Designing a minibinder against a Bacteroidota peptidase A2 domain-containing protein

The target was a peptidase A2 domain-containing protein from Bacteroidota, possibly a single domain of it.

Target sequence: MAKIPVELIELEHHNYHLLVQGKFEDGEKGYWIIDTGASKTVFDKKLEQYYTLVEPASDEEYQSAGISEGMVETGVGELQAMAFGKLKIKAQKVALINLEHVNEIYRKYRDVRICGLLGSDLLKKYQCVIDYKYETISFSRPRK

Its binding site combined largely hydrophobic strand residues, a helical face and neighboring loops. The binder had 63 residues, arranged as two helices joined by a loop.

Starting binder: SLEELREIARGYRREVMAELKPIRESGDGIPMTEAEIEAIASKLFRLYLSALIAVAEKEEKQQ

Structure prediction before any mutation:
Amino acid sequence: MAKIPVELIELEHHNYHLLVQGKFEDGEKGYWIIDTGASKTVFDKKLEQYYTLVEPASDEEYQSAGISEGMVETGVGELQAMAFGKLKIKAQKVALINLEHVNEIYRKYRDVRICGLLGSDLLKKYQCVIDYKYETISFSRPRK
Amino acid sequence: SLEELREIARGYRREVMAELKPIRESGDGIPMTEAEIEAIASKLFRLYLSALIAVAEKEEKQQ
């Protein structure tokens, strides 16, 4: 189990956001917004060093995606393993979204880099507990 | 001015929807329903709009 701090941020009336810091394999850090309302985890497509694009299943899918041969983009990447405190989450598939707009503005308000949204897929898999009283999130190894 | 900020954020929401649509249509991707895509787009819309408003209000007070 790893328990790490979250930052609770209110930007406007009753619109609270929870940020948690993760650490990539190269030692760089990124902030994740905890999003229990999303079923899937989302990662910033501009952070290309931390994921590999997932290839289409067939040539037909490749063609219908309308992507040039040199830039196959299915909207899905395999995010490298990363750490939340002492607990390392495995590499996994994530949805890729351009977060440049959000980061350009959010950085003016807060000095953080938002790298993604932590969705229910990861929160459930790692048995997360979000504690508003102590402003922490805990991660535990997946059940089996 | 608020309506201008909303329109900027709606533009971003449309971009997010367009980026997620291929995932929904993919046979091998992360399966996502239309409702799941809309939830992500709505979250990002609210984040962006809230940040735009906060920055605009901060700049207004510093004049």
């Amino acid at each position: 189990m790893a328990k790490i701090p979250v930052e609770l941020i209110e930007l406007e009336h009753h619109n609270y956001h929870l940020l948690v810091q993760g650490k990539f394999e190269d030692g760089e850090k990124g902030y994740w917004i905890i999003d229990t309302g999303a079923s899937k985890t989302v990662f910033d497509k501009k952070l290309e060093q931390y994921y590999t694009l997932v290839e289409p299943a067939s040539d037909e899918e490749y063609q219908s995606a309308g992507i040039s041969e040199g830039m196959v983009e299915t909207g899905v990447g395999e995010l490298q393993a990363m750490a939340f405190g002492k607990l390392k989450i495995k590499a996994q598939k994530v949805a890729l979204i351009n977060l440049e707009h959000v980061n350009e503005i959010y950085r003016k308000y807060r000095d953080v880099r938002i790298c993604g949204l932590l969705g229910s897929d990861l929160l459930k898999k790692y048995q997360c507990v979000i504690d508003y009283k102590y402003e922490t999130i805990s991660f535990s190894r997946p059940r089996k | 001015s608020l309506e201008e900020l909303r329109e900027i954020a709606r533009g971003y929401r449309r971009e997010v929807m367009a980026e997620l649509k291929p995932i929904r249509e993919s046979g091998d991707g992360i399966p996502m329903t239309e409702a799941e895509i809309e939830a992500i787009a709505s979250k990002l819309f609210r984040l962006y709009l809230s940040a735009l408003i906060a920055v605009a209000e901060k700049e207004e007070k510093q004049q």

All structures and binding outcomes here were computed predictions, with no experiment behind them. A script chose the binder mutations, making each variant from the best design so far, called the parent sequence.

1. The first variant was L20->A + A51->R + V55->L. In helix 1, L20 had touched target I97; in helix 2, A51 had met target I105 and Y106, and V55 target K108. Benchmarked against the parent sequence, the variant ranked far lower for predicted binding. No reliable bound arrangement emerged. Arginine may have crowded the target helix, although the other mutations could also have contributed.

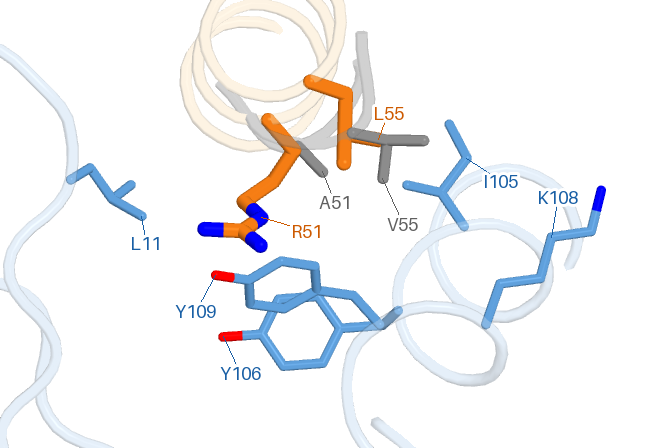
A51->R and V55->L near target I105, Y106 and K108, with old side chains gray, new ones orange and target residues blue. Only one of the repeated predictions is pictured each time, with dashes for its possible hydrogen bonds; the text counts only contacts that most of the models share.

2. E36->L + I40->M altered helix 2, where E36 had formed a hydrogen bond with target S39 and a salt bridge with target K40, and I40 had touched target V42. Given these mutations, the binder was expected to bind worse. M40 kept its contact, but L36 merely rested against target S39, and the binder's loop lost contacts too. Leucine's inability to replace glutamate's polar bonds was a plausible cause.

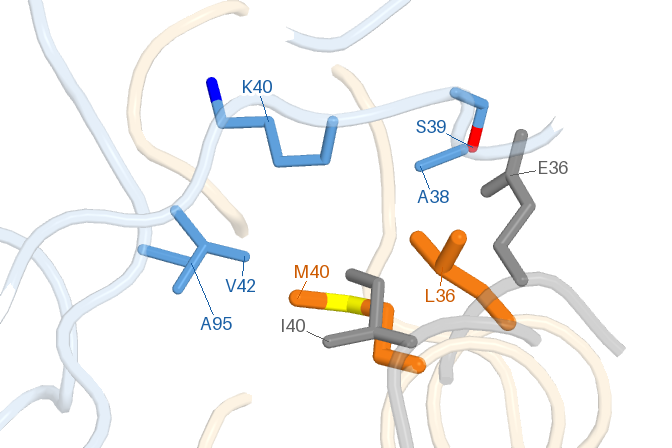
E36->L and I40->M beside target S39, K40 and V42.

3. Next came Y12->R + I23->L + E36->R + I40->S. Y12 had contacted target N98, H101 and V102; I23, target G75, V76 and A95; E36, target S39 and K40; and I40, target V42. The combination was strongly unfavorable for predicted binding. The binder could not be placed with confidence. Repulsion between R36 and target K40 was one possibility among several.

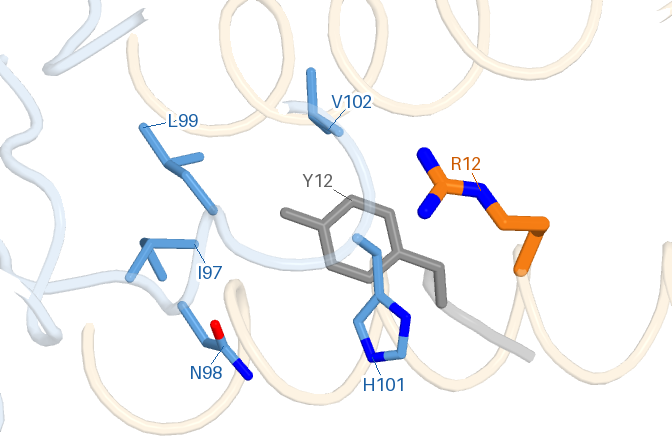
Y12->R, overlaid on the parent's pose, near target N98, H101 and V102.

4. In Y12->F + L47->F, the old tyrosine had hydrogen-bonded to the backbone of target N98, and the helix 2 leucine had touched target H17 and I33. This variant ranked above the parent sequence for predicted binding and replaced it. F12 lost the hydrogen bond but stayed against target H101 and V102, while F47 additionally reached target L11, V102, Y106 and I114. The larger ring probably filled this hydrophobic pocket better, though neither mutation was tested alone.

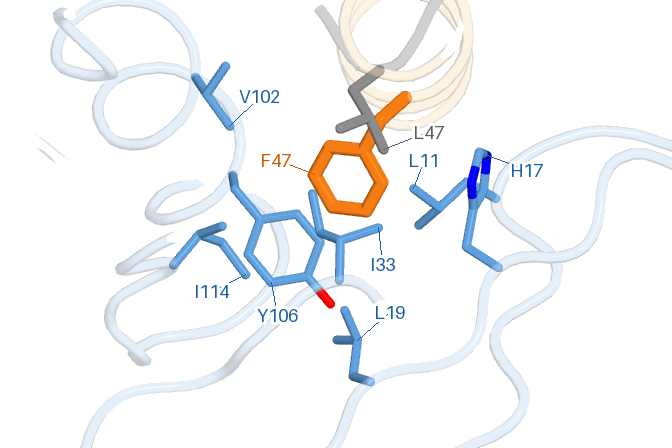
L47->F among target L11, H17, I33, V102, Y106 and I114.

5. R24->H + R46->L replaced an arginine in each helix. R24 had made no lasting contact, and R46 had only grazed target H17 and N15. With this pair, the binder was predicted to bind much worse. H24 stayed clear, L46 brushed target H17, binder F47 lost target L11, and binder K58 bonded to the backbone of target Y109. These small shifts did not explain the drop.

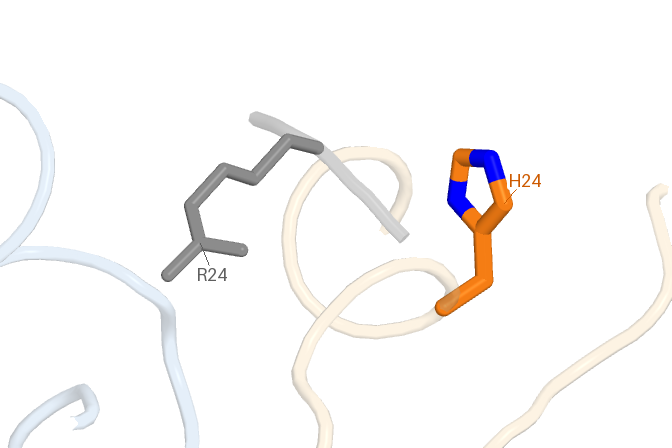
R24->H, with the old binder overlaid on the new pose and no target residue close enough to draw.

6. Before P31->Y + Y48->V + S50->V, loop residue P31 had skimmed target K40, Y48 had covered target H101, V102 and I105, and S50 had hydrogen-bonded to target E12 and N15. The set was highly unfavorable for computed binding. Y31 made a backbone hydrogen bond to target K40, but V48 missed target H101 and V50 lacked serine's bonds. The helix 2 losses probably outweighed the gains.

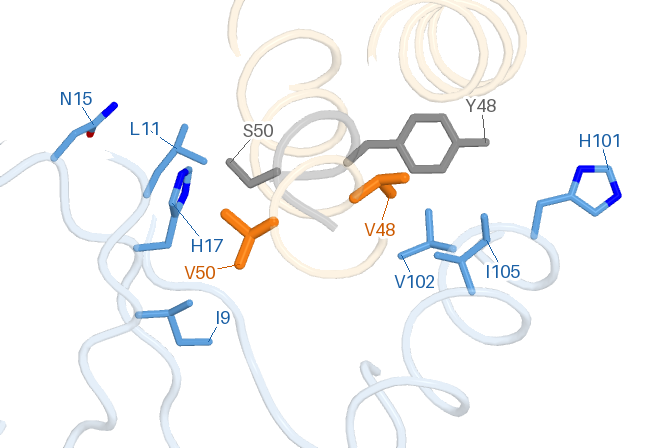
Y48->V and S50->V near target L11, N15, H101, V102 and I105.

7. F12->Q + F47->Y + Y48->N + V55->W changed residues facing the target helix, from H101 to Y109; F47 had also occupied the pocket beside it. Against the parent sequence, the variant ranked far lower for modelled binding. Its position on the target was uncertain. Polar amides may have been poor substitutes for aromatic packing, or the enlarged side chains may have fitted badly.

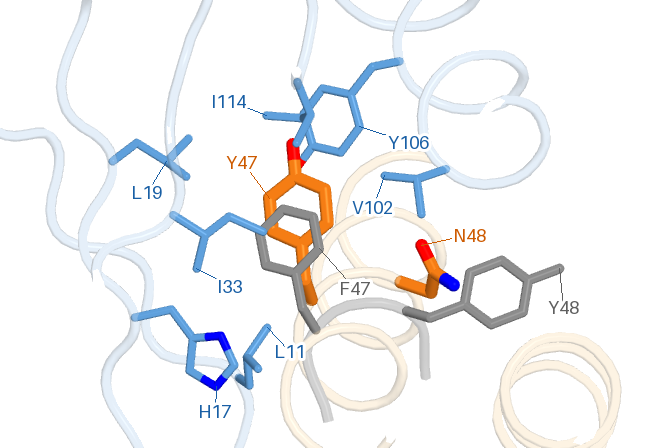
F47->Y and Y48->N with target H17, I33, V102 and Y106.

8. G29->M + I30->R + E36->K + F47->L spanned the loop and helix 2. G29 had grazed target V76, I30 had met target K40, V76, K93 and V94, E36 had paired with target K40, and F47 had filled the pocket. So changed, the binder was expected to bind far worse. No convincing complex resulted, perhaps because new positive charges faced target lysines while the pocket lost its ring.

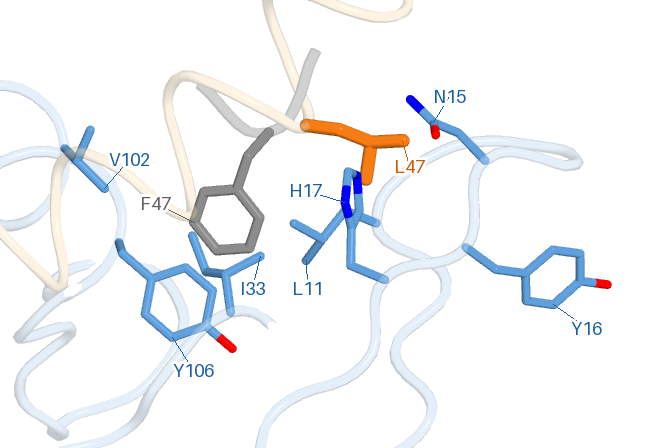
F47->L, overlaid on the parent's pose, near target H17, I33 and Y106.

9. A51->G + E57->K lay in helix 2, where A51 had lightly touched target L11, I105 and Y106 and E57 had no regular partner. The pair was favorable for predicted binding and was carried forward. Both G51 and binder F47 gained backbone hydrogen bonds to target Y106. Removing the methyl group may have let that tyrosine approach, offsetting glycine's usual cost in a helix, though K57 could also have helped.

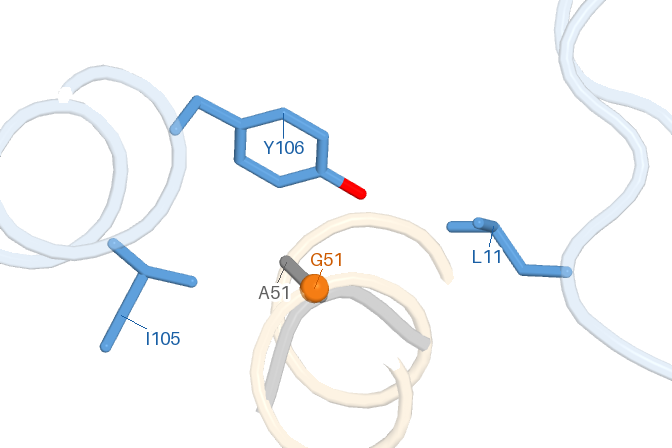
A51->G beside target L11, I105 and Y106.

10. In L44->F + I53->G, also in helix 2, L44 had contacted target I97, L99 and L117, and I53 target E12. The variant ranked about equally with the parent sequence for predicted binding and was not kept. F44 exchanged target I97 for target I33 and V42, while G53 lost contact. Gains and losses may have cancelled.

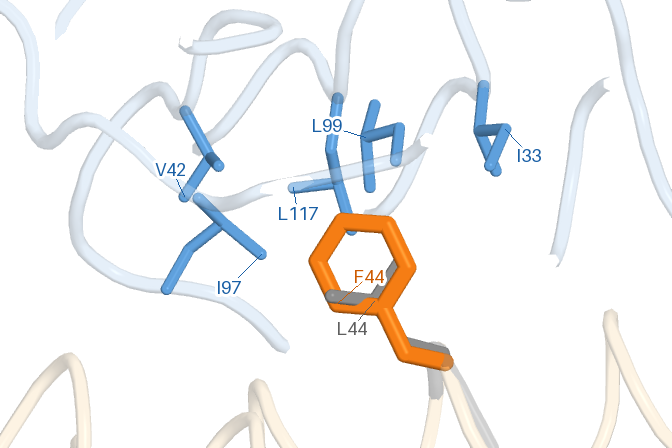
L44->F among target I33, V42, I97, L99 and L117.

11. L44->H + A54->R changed the same leucine, with its hydrophobic partners, and an alanine that had rested on target Y109. Given both, the binder was predicted to bind much worse. There was no dependable pose to inspect. Burying polar histidine among aliphatic side chains may have been costly, as may fitting arginine into alanine's space.

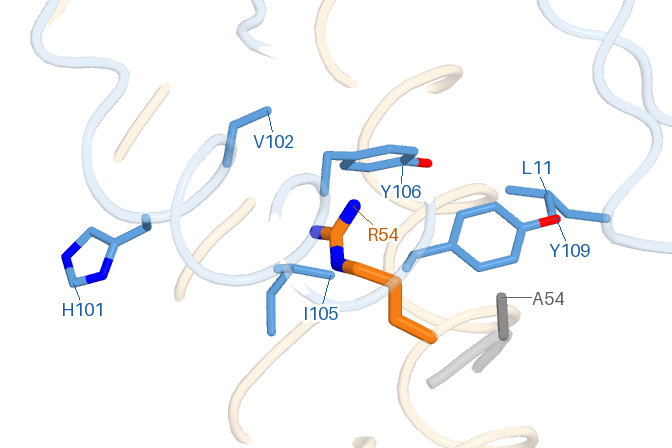
A54->R, overlaid on the parent's pose, near target I105, Y106 and Y109.

12. D28->L + M32->L altered the loop, where D28 had made a backbone hydrogen bond to target K93 and M32 had leaned on target K40. The pair was roughly neutral for predicted binding, so the parent sequence stayed. L28 traded that bond for contact with target T74, apparently an even exchange, and L32 took over methionine's contact.

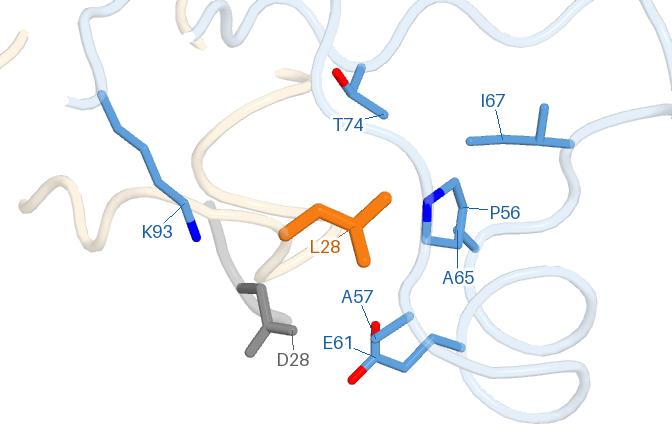
D28->L near target A57, T74 and K93.

13. In E15->A + F47->M, E15 of helix 1 had only brushed target H101, whereas F47 had contacted target H17, L19, I33, V102, Y106 and I114. The variant ranked far below the parent sequence for computed binding. A15 had no lasting contact, and M47 no longer reached target L19, V102 or I114. An underfilled pocket seemed the likelier cause, although it was not isolated.

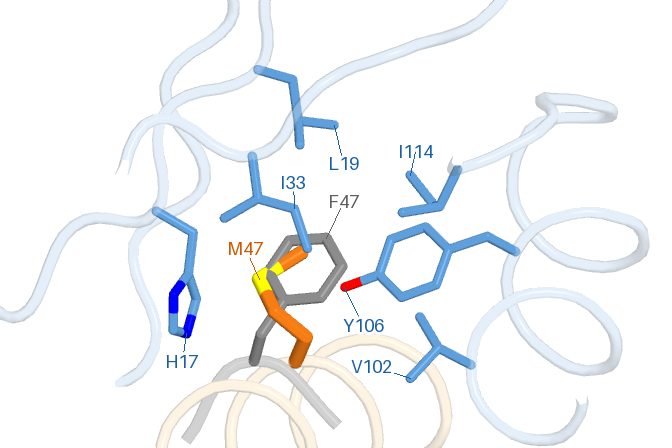
F47->M among target H17, L19, I33, V102, Y106 and I114.

14. Of the positions in S1->G + E19->Q + P22->A + E34->K, only E19 had engaged the target, contacting its I97 and N98 and forming a salt bridge with its K45. With these mutations the binder was expected to bind better, and it became the parent sequence. Q19 lost the salt bridge but kept target I97 and a hydrogen bond to the backbone of target N98. The contacts offered little explanation; replacing proline may have steadied helix 1.

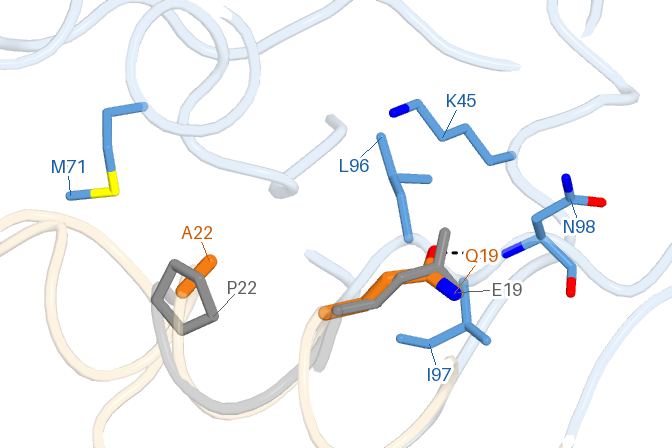
E19->Q and P22->A near target K45, I97 and N98.

15. In R24->D + D28->L + F45->Y, D28 had grazed target P56, A57 and K93, while the other two had no consistent partners. The set was favorable for modelled binding and was retained. L28 lay against target T74 and V76, with a backbone hydrogen bond to target K93. D24 and Y45 stayed off the interface, and binder E36 lost its salt bridge. Better loop seating may have helped, but D28->L had also appeared in a neutral variant, so its companions or background probably mattered.

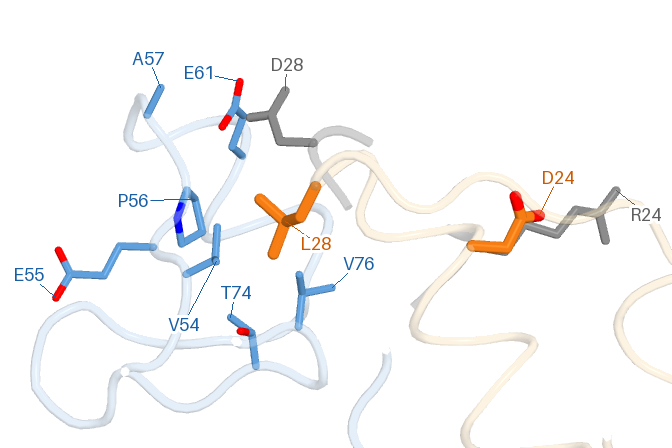
D28->L and R24->D near target P56, A57, T74 and V76.

16. K58->Q + K61->A sat near the end of helix 2, where K58 had skimmed target K108 and Y109 and K61 had stood clear. For predicted binding, the variant ranked about level with the parent sequence, which remained. Q58 settled against target Y109 and A61 found no partner, suggesting that this end contributed little.

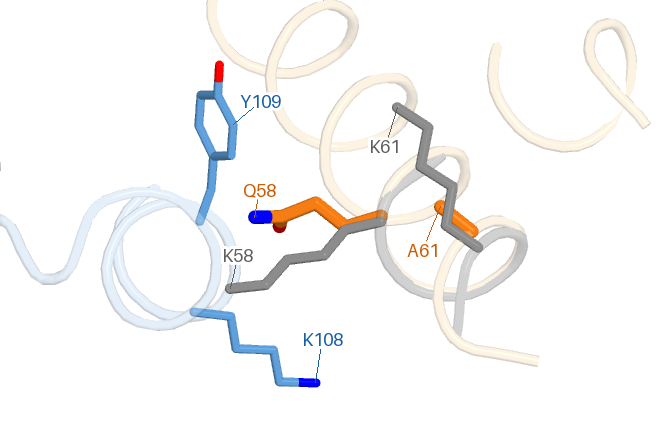
K58->Q and K61->A with target K108 and Y109.

17. Before E15->R + L28->F + F47->Q + Y48->W, E15 had brushed target H101, L28 had touched target T74 and V76, F47 had occupied the pocket, and Y48 had covered target H101, V102 and I105. Given this set, the binder was predicted to bind far worse. No trustworthy placement was found. Polar glutamine in the hydrophobic pocket was a reasonable suspect, alongside the added bulk elsewhere.

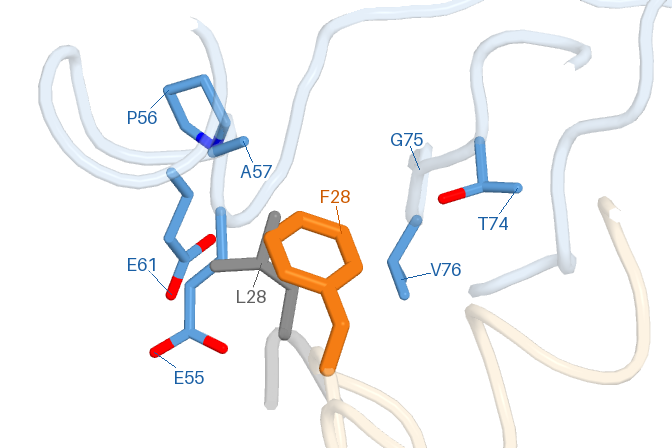
L28->F near target P56, T74 and V76.

18. In S26->R + L44->V, S26 of helix 1 had lightly met target A65 and V76, and L44 had pressed against target L99 and L117. The pair was unfavorable for predicted binding. R26 reached target T74, but V44 lost target L99, and binder L28 lost its bond to target K93. Valine was probably too short, and arginine may have disturbed the loop.

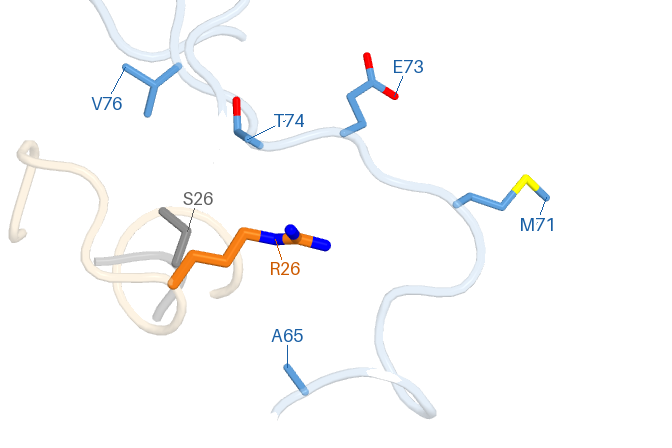
S26->R near target A65, T74 and V76.

The best design overall was variant 15, which also carried the mutations of variants 4, 9 and 14. It ranked far above the starting binder for predicted binding, and its interface was modelled with confidence.

Final binder: GLEELREIARGFRREVMAQLKAIDESGLGIPMTKAEIEAIASKLYRFYLSGLIAVAKKEEKQQ

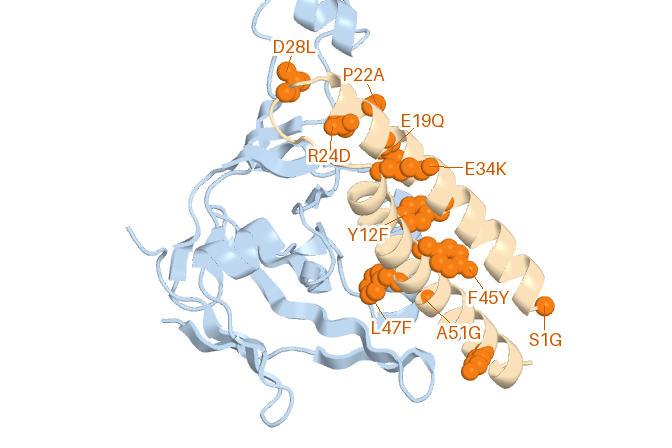
The final complex, with the target pale blue, the binder pale orange and side chains that differ from the start as orange spheres.

The predictions favored a helix 2 built around phenylalanine at 47, in the pocket lined by target H17, L19, I33, V102, Y106 and I114. Every variant replacing it, with tyrosine, leucine, methionine or glutamine, fared far worse, although always alongside other mutations. Around it, they favored a sizeable hydrophobic residue at 44, either leucine or phenylalanine, tyrosine at 48, a hydrogen-bonding serine at 50, and small residues facing the target helix, glycine at 51 and alanine at 54.

Elsewhere, the preferred models placed binder F12 against target H101 and V102, and binder V16, Q19 and L20 around target I97. Aliphatic loop residues at 28 and 30 met target V76, and glutamate at 36 bonded to target S39. The combinations to avoid, by prediction, put polar side chains at 44 or 47, arginine at 51 or 54, or positive charges at 30 or 36 beside the target's lysines.